# A minibinder against the acetolactate synthase small subunit

The binder covers a surface on the small subunit of acetolactate synthase made of an exposed strand edge, the helix beside it and a stretch near the C-terminus. In the starting design, a 90-residue minibinder, the first strand pairs with that edge, the helix lies along the target's helix, and the second strand reaches the C-terminal stretch.

Target sequence: MQTHIISLLVEDHPGVLTRMSGMFTMRGINITSLTVSPCEKEGLSRMTVAIDGSEQELEQVRKQLSNLIEVVKVVDLKEDEAIVRDLCLMKVHVKDSNARSEVMQLAESYGAKIADAMLDSVILELTGEPKKIDRFVELMKHFGIKQLFRTGVTAIGRGVAGGIER

Starting binder: QNLYITVNGGIPRLEQIAGFLEGYAKYKKNEAVKEVVEEVTKAIEKAKKEAKKKGIKEKDAVEFSLNVAIFDDGSVESTLKERPKKKKSN

This is the structural model for those sequences.
Amino acid sequence: MQTHIISLLVEDHPGVLTRMSGMFTMRGINITSLTVSPCEKEGLSRMTVAIDGSEQELEQVRKQLSNLIEVVKVVDLKEDEAIVRDLCLMKVHVKDSNARSEVMQLAESYGAKIADAMLDSVILELTGEPKKIDRFVELMKHFGIKQLFRTGVTAIGRGVAGGIER
Amino acid sequence: QNLYITVNGGIPRLEQIAGFLEGYAKYKKNEAVKEVVEEVTKAIEKAKKEAKKKGIKEKDAVEFSLNVAIFDDGSVESTLKERPKKKKSN
């Protein structure tokens, strides 16, 4: 099972994402992330979709998305051709000062920031690639995770080939 | 598999994601997601009424930040925040 990232430029019209939802869920294609934000073009939204599936499932998705009238552009962002980032906020239990010290050392090792500190917990912020965040979350389960949130992925193509052409 | 959703933008973008979540809730038969759809829809309607009262266009009224996590067990965590779209800098 591979994670595939698709970047879309989409007109700001109701109903596009409703059609996408039906397309994915009825076909058994699992979406693991959806981010929607403004982009460099007025009147358009940037949508970044992460799916777990085979190359064949990716091709199905690409074809279906390209058929939507409101979808201006579809770009398949391959791992070695893109910068991919996710943001994680996680409240981790710290039972004593030794646990607190361990959590903070591990957070520093991963480049995570301490967003808040309380008597029995700390809130950690980590930005990075999804797999790095996955590993960090797995590690923090040892201490106990009180709350976990991830924004989902955003991504941009590397190098001179992306971005400004149509 | 968990699904993480983030939307930033005004009323049109929030309406798009409400449509997505509504379809998702219907297909997956997930009541917790359905409740998120109701919350989001209420916020949209409130924002539309306030825009109309102030005589401003919906796209210019407010900015939303919506974060939704849908977990494998069907449970949902969500946060919806809004702020005036054009704010004074400094």

All complexes here are modeled, and the binding outcomes drawn from them are predictions rather than measurements. Each round compares one mutation with the reference, the best design so far. Residues belong to the binder unless marked as the target's.

## The second strand

Round 1 tests F71I in the second strand, where the phenylalanine only grazes target L148. Here the mutation is predicted to keep binding steady, and the reference stays. The isoleucine finds no lasting contact, which suggests that the ring contributes little. Elsewhere, Y27 gains contact with target G22 and loses a hydrogen bond to the backbone of target T25.

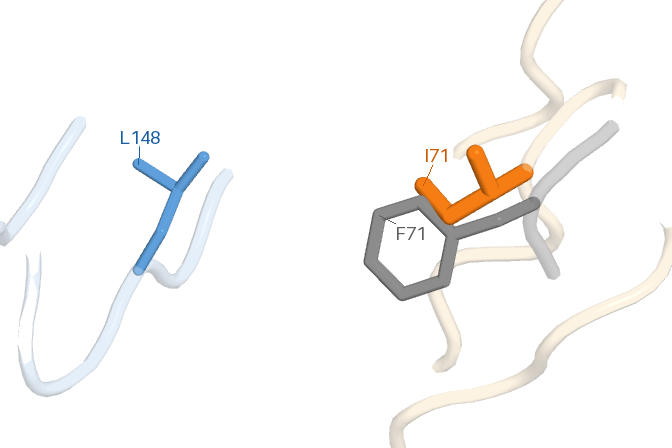
F71I beside target L148, with the old side chain gray, the new one orange and the target blue. Only one of the repeated predictions is pictured each time, with dashes for its possible hydrogen bonds; the text follows the consensus of the predictions, so the two can differ.

Round 2 makes N67R on the same strand, where the asparagine rests against target F149. The computed result is weaker binding, so N67 stays. Arginine still touches target F149, while Y27 loses its hydrogen bond to target T25. A long, charged side chain may suit this spot poorly, though the contacts give no clear cause.

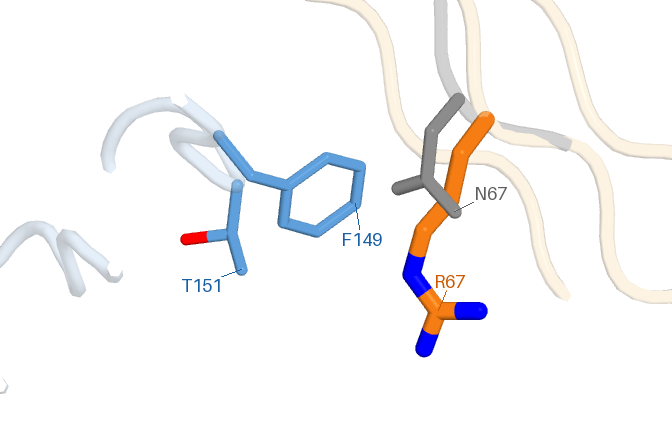
N67R with target F149 and T151.

## The helix face and the paired strand

Round 3 introduces I17V in the helix, where the isoleucine makes only glancing contact with target L17 and L34. In this binder, the mutation is predicted to boost binding, and it enters the reference. Both V17 and R13 now lie against target V36. Removing one carbon probably lets the helix settle more snugly while keeping the site hydrophobic.

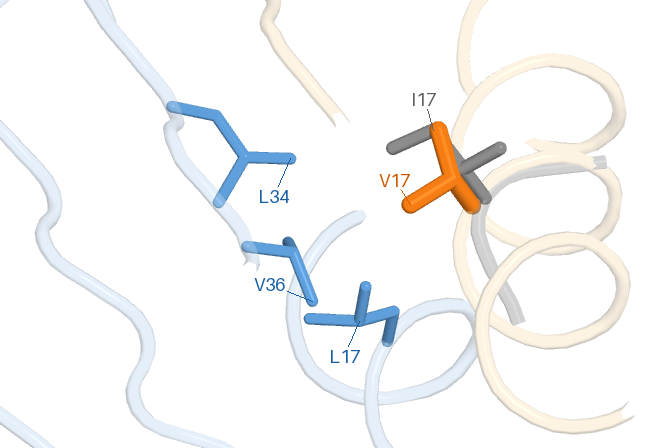
I17V with target L17, L34 and V36.

Round 4 tests Q16K. This helix glutamine hydrogen-bonds to the backbone of target H13 and leans on target L17. With lysine engineered in, the target is expected to find the binder a far looser partner, and Q16 stays. The variant has no reliably modeled placement. Lysine may fail to reproduce the amide's hydrogen bonding while bringing a charge into a close-fitting site.

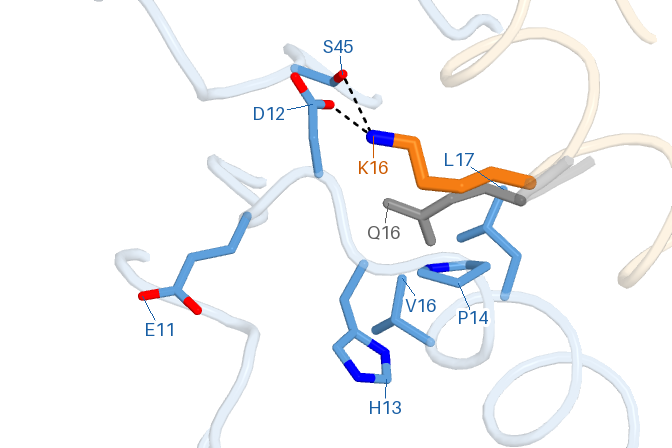
Q16K among target residues including H13, P14, V16 and L17.

Round 5 makes V7Y in the first strand, where the valine sits against target V36. Here the mutation sharply lowers predicted binding and is dropped. No convincing bound arrangement emerges, plausibly because tyrosine is too large for the space beside the paired strands.

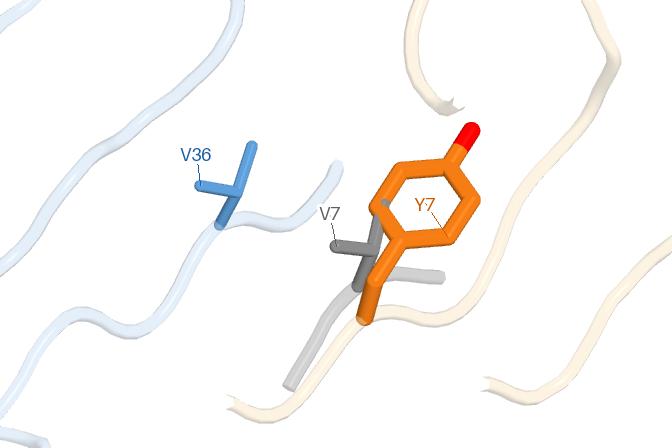
V7Y with target V36.

Round 6 tests G19T, at a helix glycine whose backbone hydrogen-bonds to target T18. Weaker binding is computed, and the reference keeps glycine. The threonine only brushes target T18, and V17 loses contact with target V36. A branched side chain here may nudge the helix out of its seat.

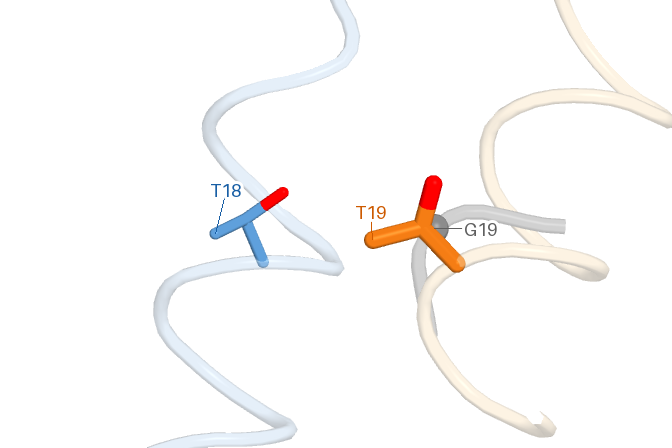
G19T with target T18.

Round 7 introduces F20M. The helix phenylalanine nestles among target L17, S21, I31 and L34, and its backbone hydrogen-bonds to target S21. In this binder, methionine reduces predicted binding and is not kept. It makes only faint contacts, R13 and V17 leave target V36 for target D12 and L17 respectively, and G19 loses its hydrogen bond. The flexible chain seems to anchor the helix less well than the ring.

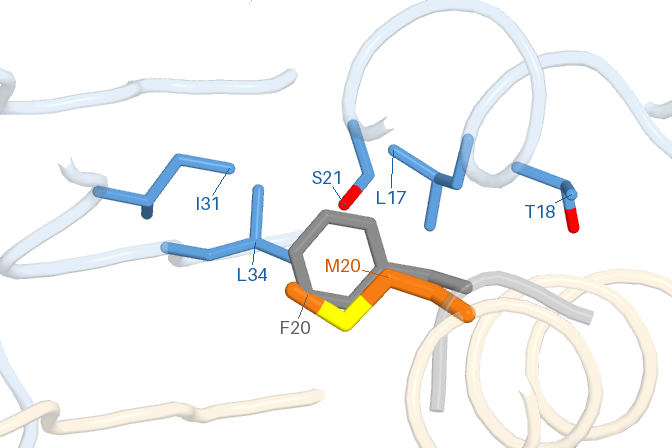
F20M with target L17, T18, S21, I31 and L34.

Round 8 makes I5V in the first strand, where the isoleucine contacts target L34. The target is predicted to find this variant an essentially unchanged partner, so I5 stays. Valine keeps the same contact, suggesting that the extra carbon is dispensable.

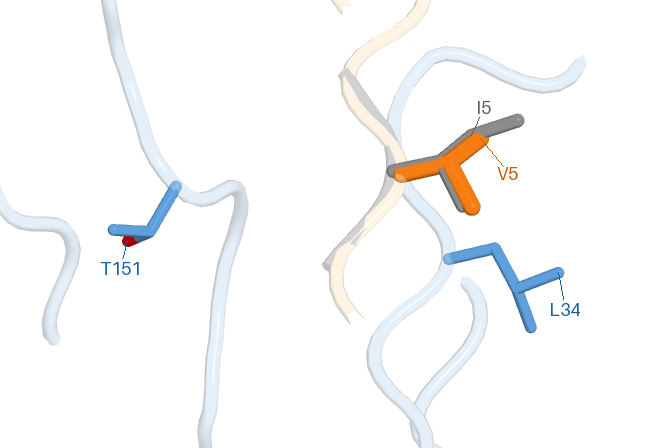
I5V with target L34 and T151.

## The helix's C-terminal part and the strand edge

Round 9 tests Y27Q late in the helix. The tyrosine lies across target T25 and M26 and hydrogen-bonds to the backbone of the former. Here predicted binding holds steady, and the reference is unchanged. Glutamine retains only the contact with target T25, so the tyrosine's other interactions appear to add little.

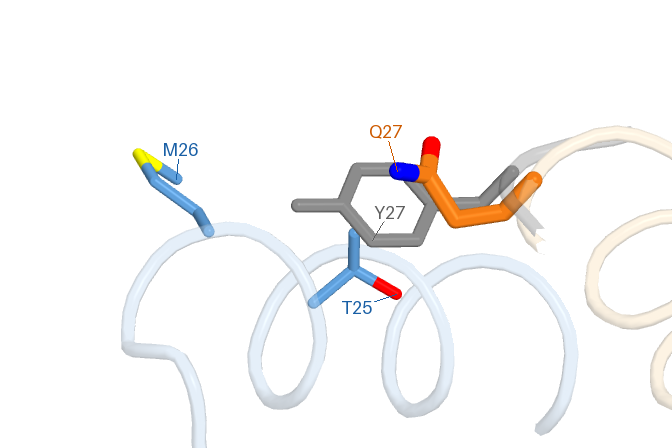
Y27Q with target T25 and M26.

Round 10 makes I5Y, again replacing the strand isoleucine that meets target L34. Computed binding is much weaker, and the mutation is dropped. The model cannot place this variant with confidence. Since valine is tolerated, the site probably takes a compact aliphatic group but lacks room for tyrosine.

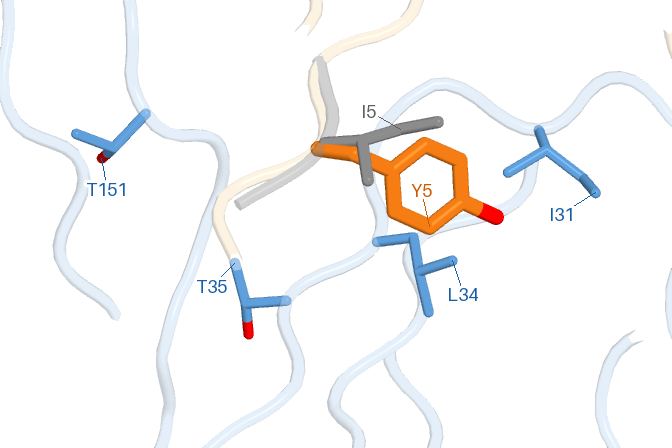
I5Y laid onto the earlier design's pose, with target I31, L34, T35 and T151.

Round 11 introduces N8W in the first strand, where the asparagine shares a backbone hydrogen bond with target V36. In this binder, tryptophan does not appreciably alter predicted binding, so N8 stays. The bond survives and the ring reaches target P38. The position seems to contribute mainly through its backbone.

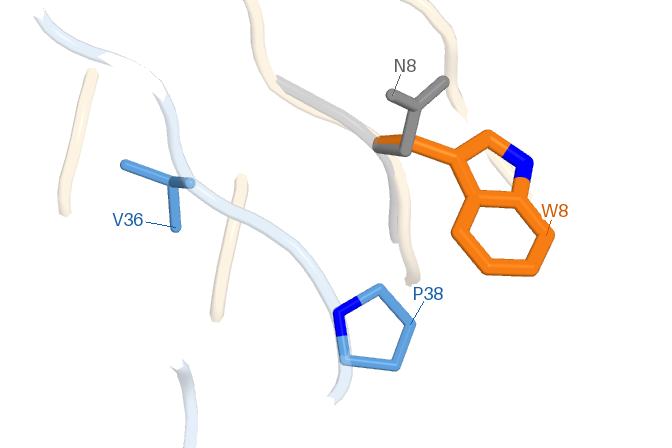
N8W with target V36 and P38.

Round 12 tests G23V, at a helix glycine that scarcely reaches target S21. With valine in place, the target is expected to find the binder a tighter partner, and G23V joins I17V in the reference. The new side chain presses against target T18 and S21. It probably fills an empty space, outweighing the loss of the hydrogen bond between G19 and target T18.

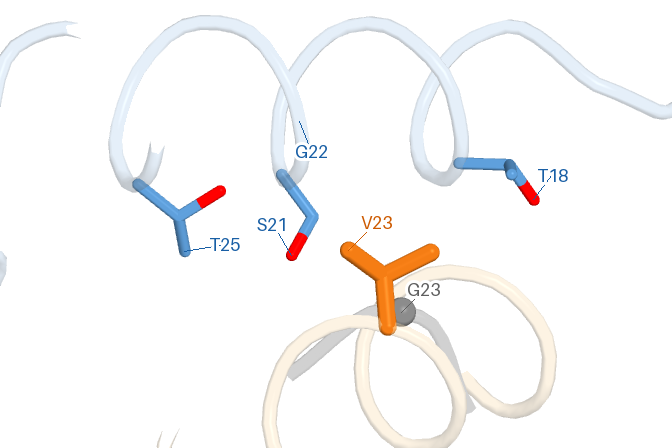
G23V with target T18, S21, G22 and T25.

## The aromatic positions of strand and helix

Round 13 makes Y4D in the first strand. The tyrosine's backbone pairs with target T32 and L34, and the residue lies against target R150. Here predicted binding falls steeply, and Y4 stays. No dependable complex is modeled. Although aspartate could in principle pair with an arginine, it lacks the ring's broad surface and favors strands less, either of which could explain the loss.

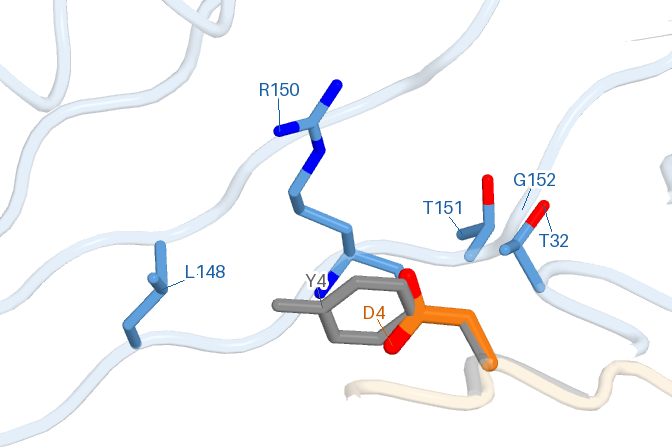
Y4D with target T32, L148, R150, T151 and G152.

Round 14 tests F20V. In the current reference, this phenylalanine contacts target L17, M20, S21, I31 and L34 and keeps its backbone bond to target S21. Far weaker binding is computed, so valine is not adopted. It loses target M20, target I31 and the hydrogen bond, and is probably too short to fill the pocket.

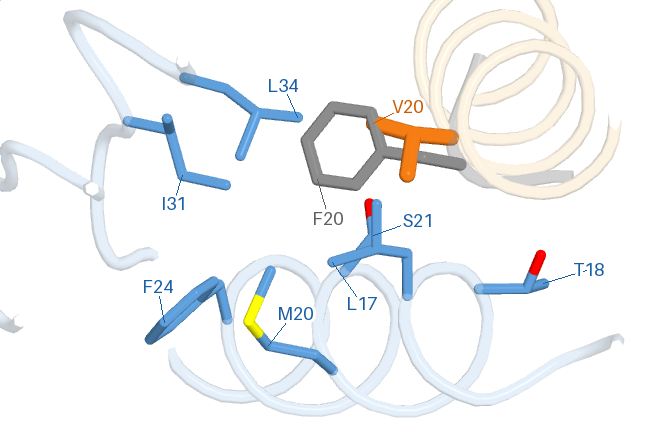
F20V among target residues including L17, M20, S21, I31 and L34.

Round 15 makes F20L, replacing the same ring between the target's helix and strand. In this binder, leucine greatly reduces predicted binding, and F20 stays. The same contacts vanish as with valine, and Q16 also loses a hydrogen bond to the backbone of target L17. Together, the methionine, valine and leucine variants suggest that the pocket needs the ring's size and flat shape as well as its hydrophobicity.

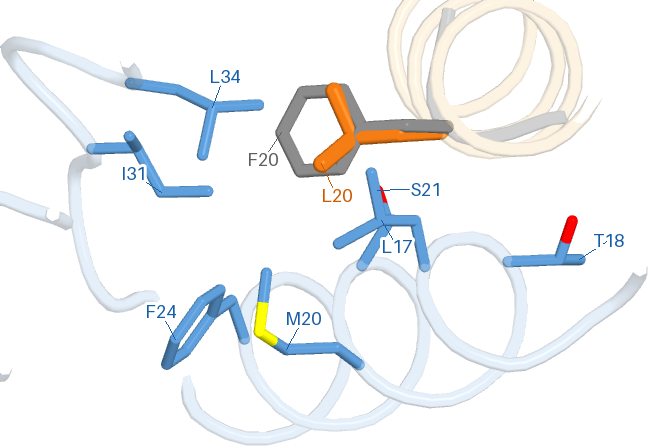
F20L among target residues including L17, M20, S21, I31 and L34.

Round 16 introduces Y4Q, at the tyrosine that pairs with the target's strand and rests on target R150. The target is predicted to find this variant a much looser partner, and the reference stands. Glutamine keeps the backbone bonds and touches target R150 and G152, but N67 and A69 both lose target F149. Given the aspartate result, the ring may help hold the target's C-terminal stretch against the binder's strands.

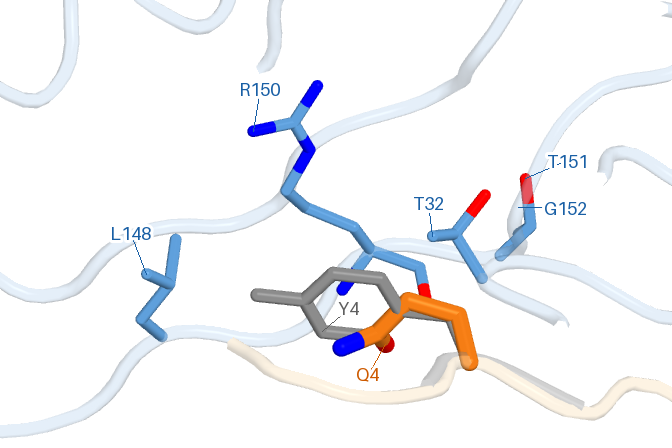
Y4Q with target T32, L148, R150, T151 and G152.

## The helix's N-terminal part and the second strand

Round 17 tests R13Q early in the helix. The arginine lies along target V36, S37, P38 and S45, with hydrogen bonds to target S45 and the backbone of target L44. Here the mutation raises predicted binding and is carried into the reference. Glutamine gives up the bond to target L44 but keeps the one to target S45, along with the contacts to target V36, S37 and P38. The loop residue K59 also gains a salt bridge with target E42. The shorter, neutral side chain may fit more easily and make that pairing more favorable.

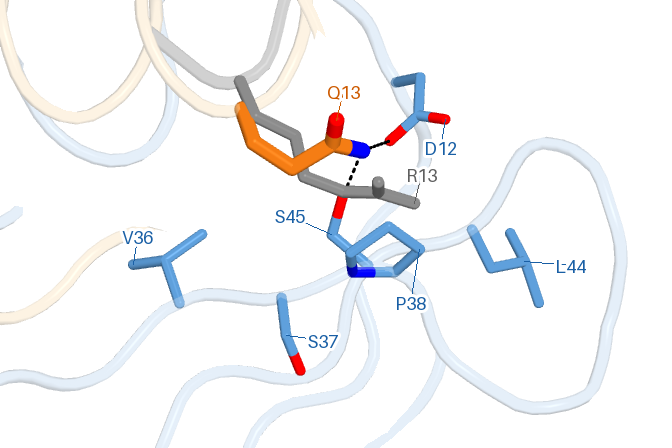
R13Q with target D12, V36, S37, P38, L44 and S45.

Round 18 makes V68L in the second strand, where the valine just skims target F149. Computed binding is about the same, and V68 stays. Leucine forms no persistent contact, so the position is probably peripheral.

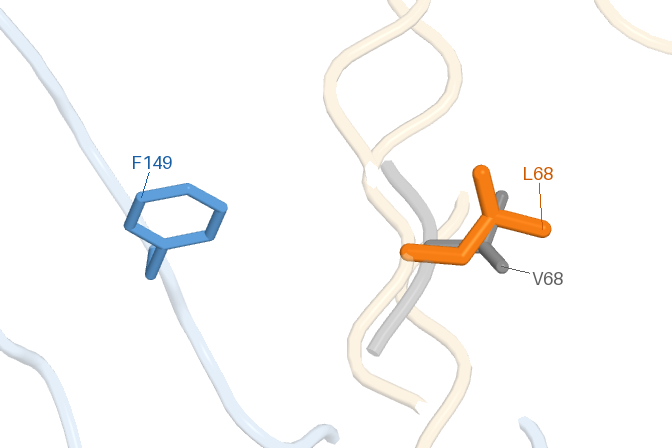
V68L with target F149.

## The whole interface

The best design carries R13Q+I17V+G23V and is predicted to bind far better than the starting binder, with a confidently modeled interface.

Final binder: QNLYITVNGGIPQLEQVAGFLEVYAKYKKNEAVKEVVEEVTKAIEKAKKEAKKKGIKEKDAVEFSLNVAIFDDGSVESTLKERPKKKKSN

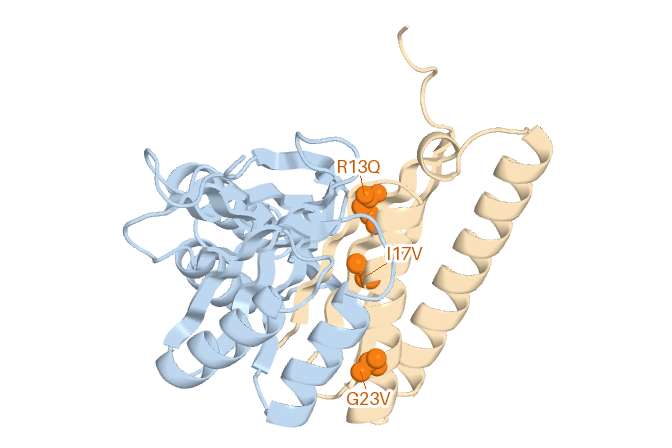
The final complex, with the target pale blue, the binder pale orange and the side chains changed by R13Q+I17V+G23V as orange spheres.

The predictions favor a binder whose first strand pairs with target T32, L34 and V36 through the backbone of positions 4, 6 and 8. That strand does best with tyrosine at 4, against target R150, and compact aliphatic residues at 5 and 7. On the helix, they favor phenylalanine at 20 in the hydrophobic pocket, glutamines at 13 and 16 for hydrogen bonding, valines at 17 and 23 for a close fit, and glycine at 19. Positions 8, 27, 68 and 71 tolerate the side chains tried.

The predictions argue against tyrosine at 5 or 7, non-aromatic replacements at 4 or 20, threonine at 19, and positive charges at 13, 16 or 67, where neutral amides fare better.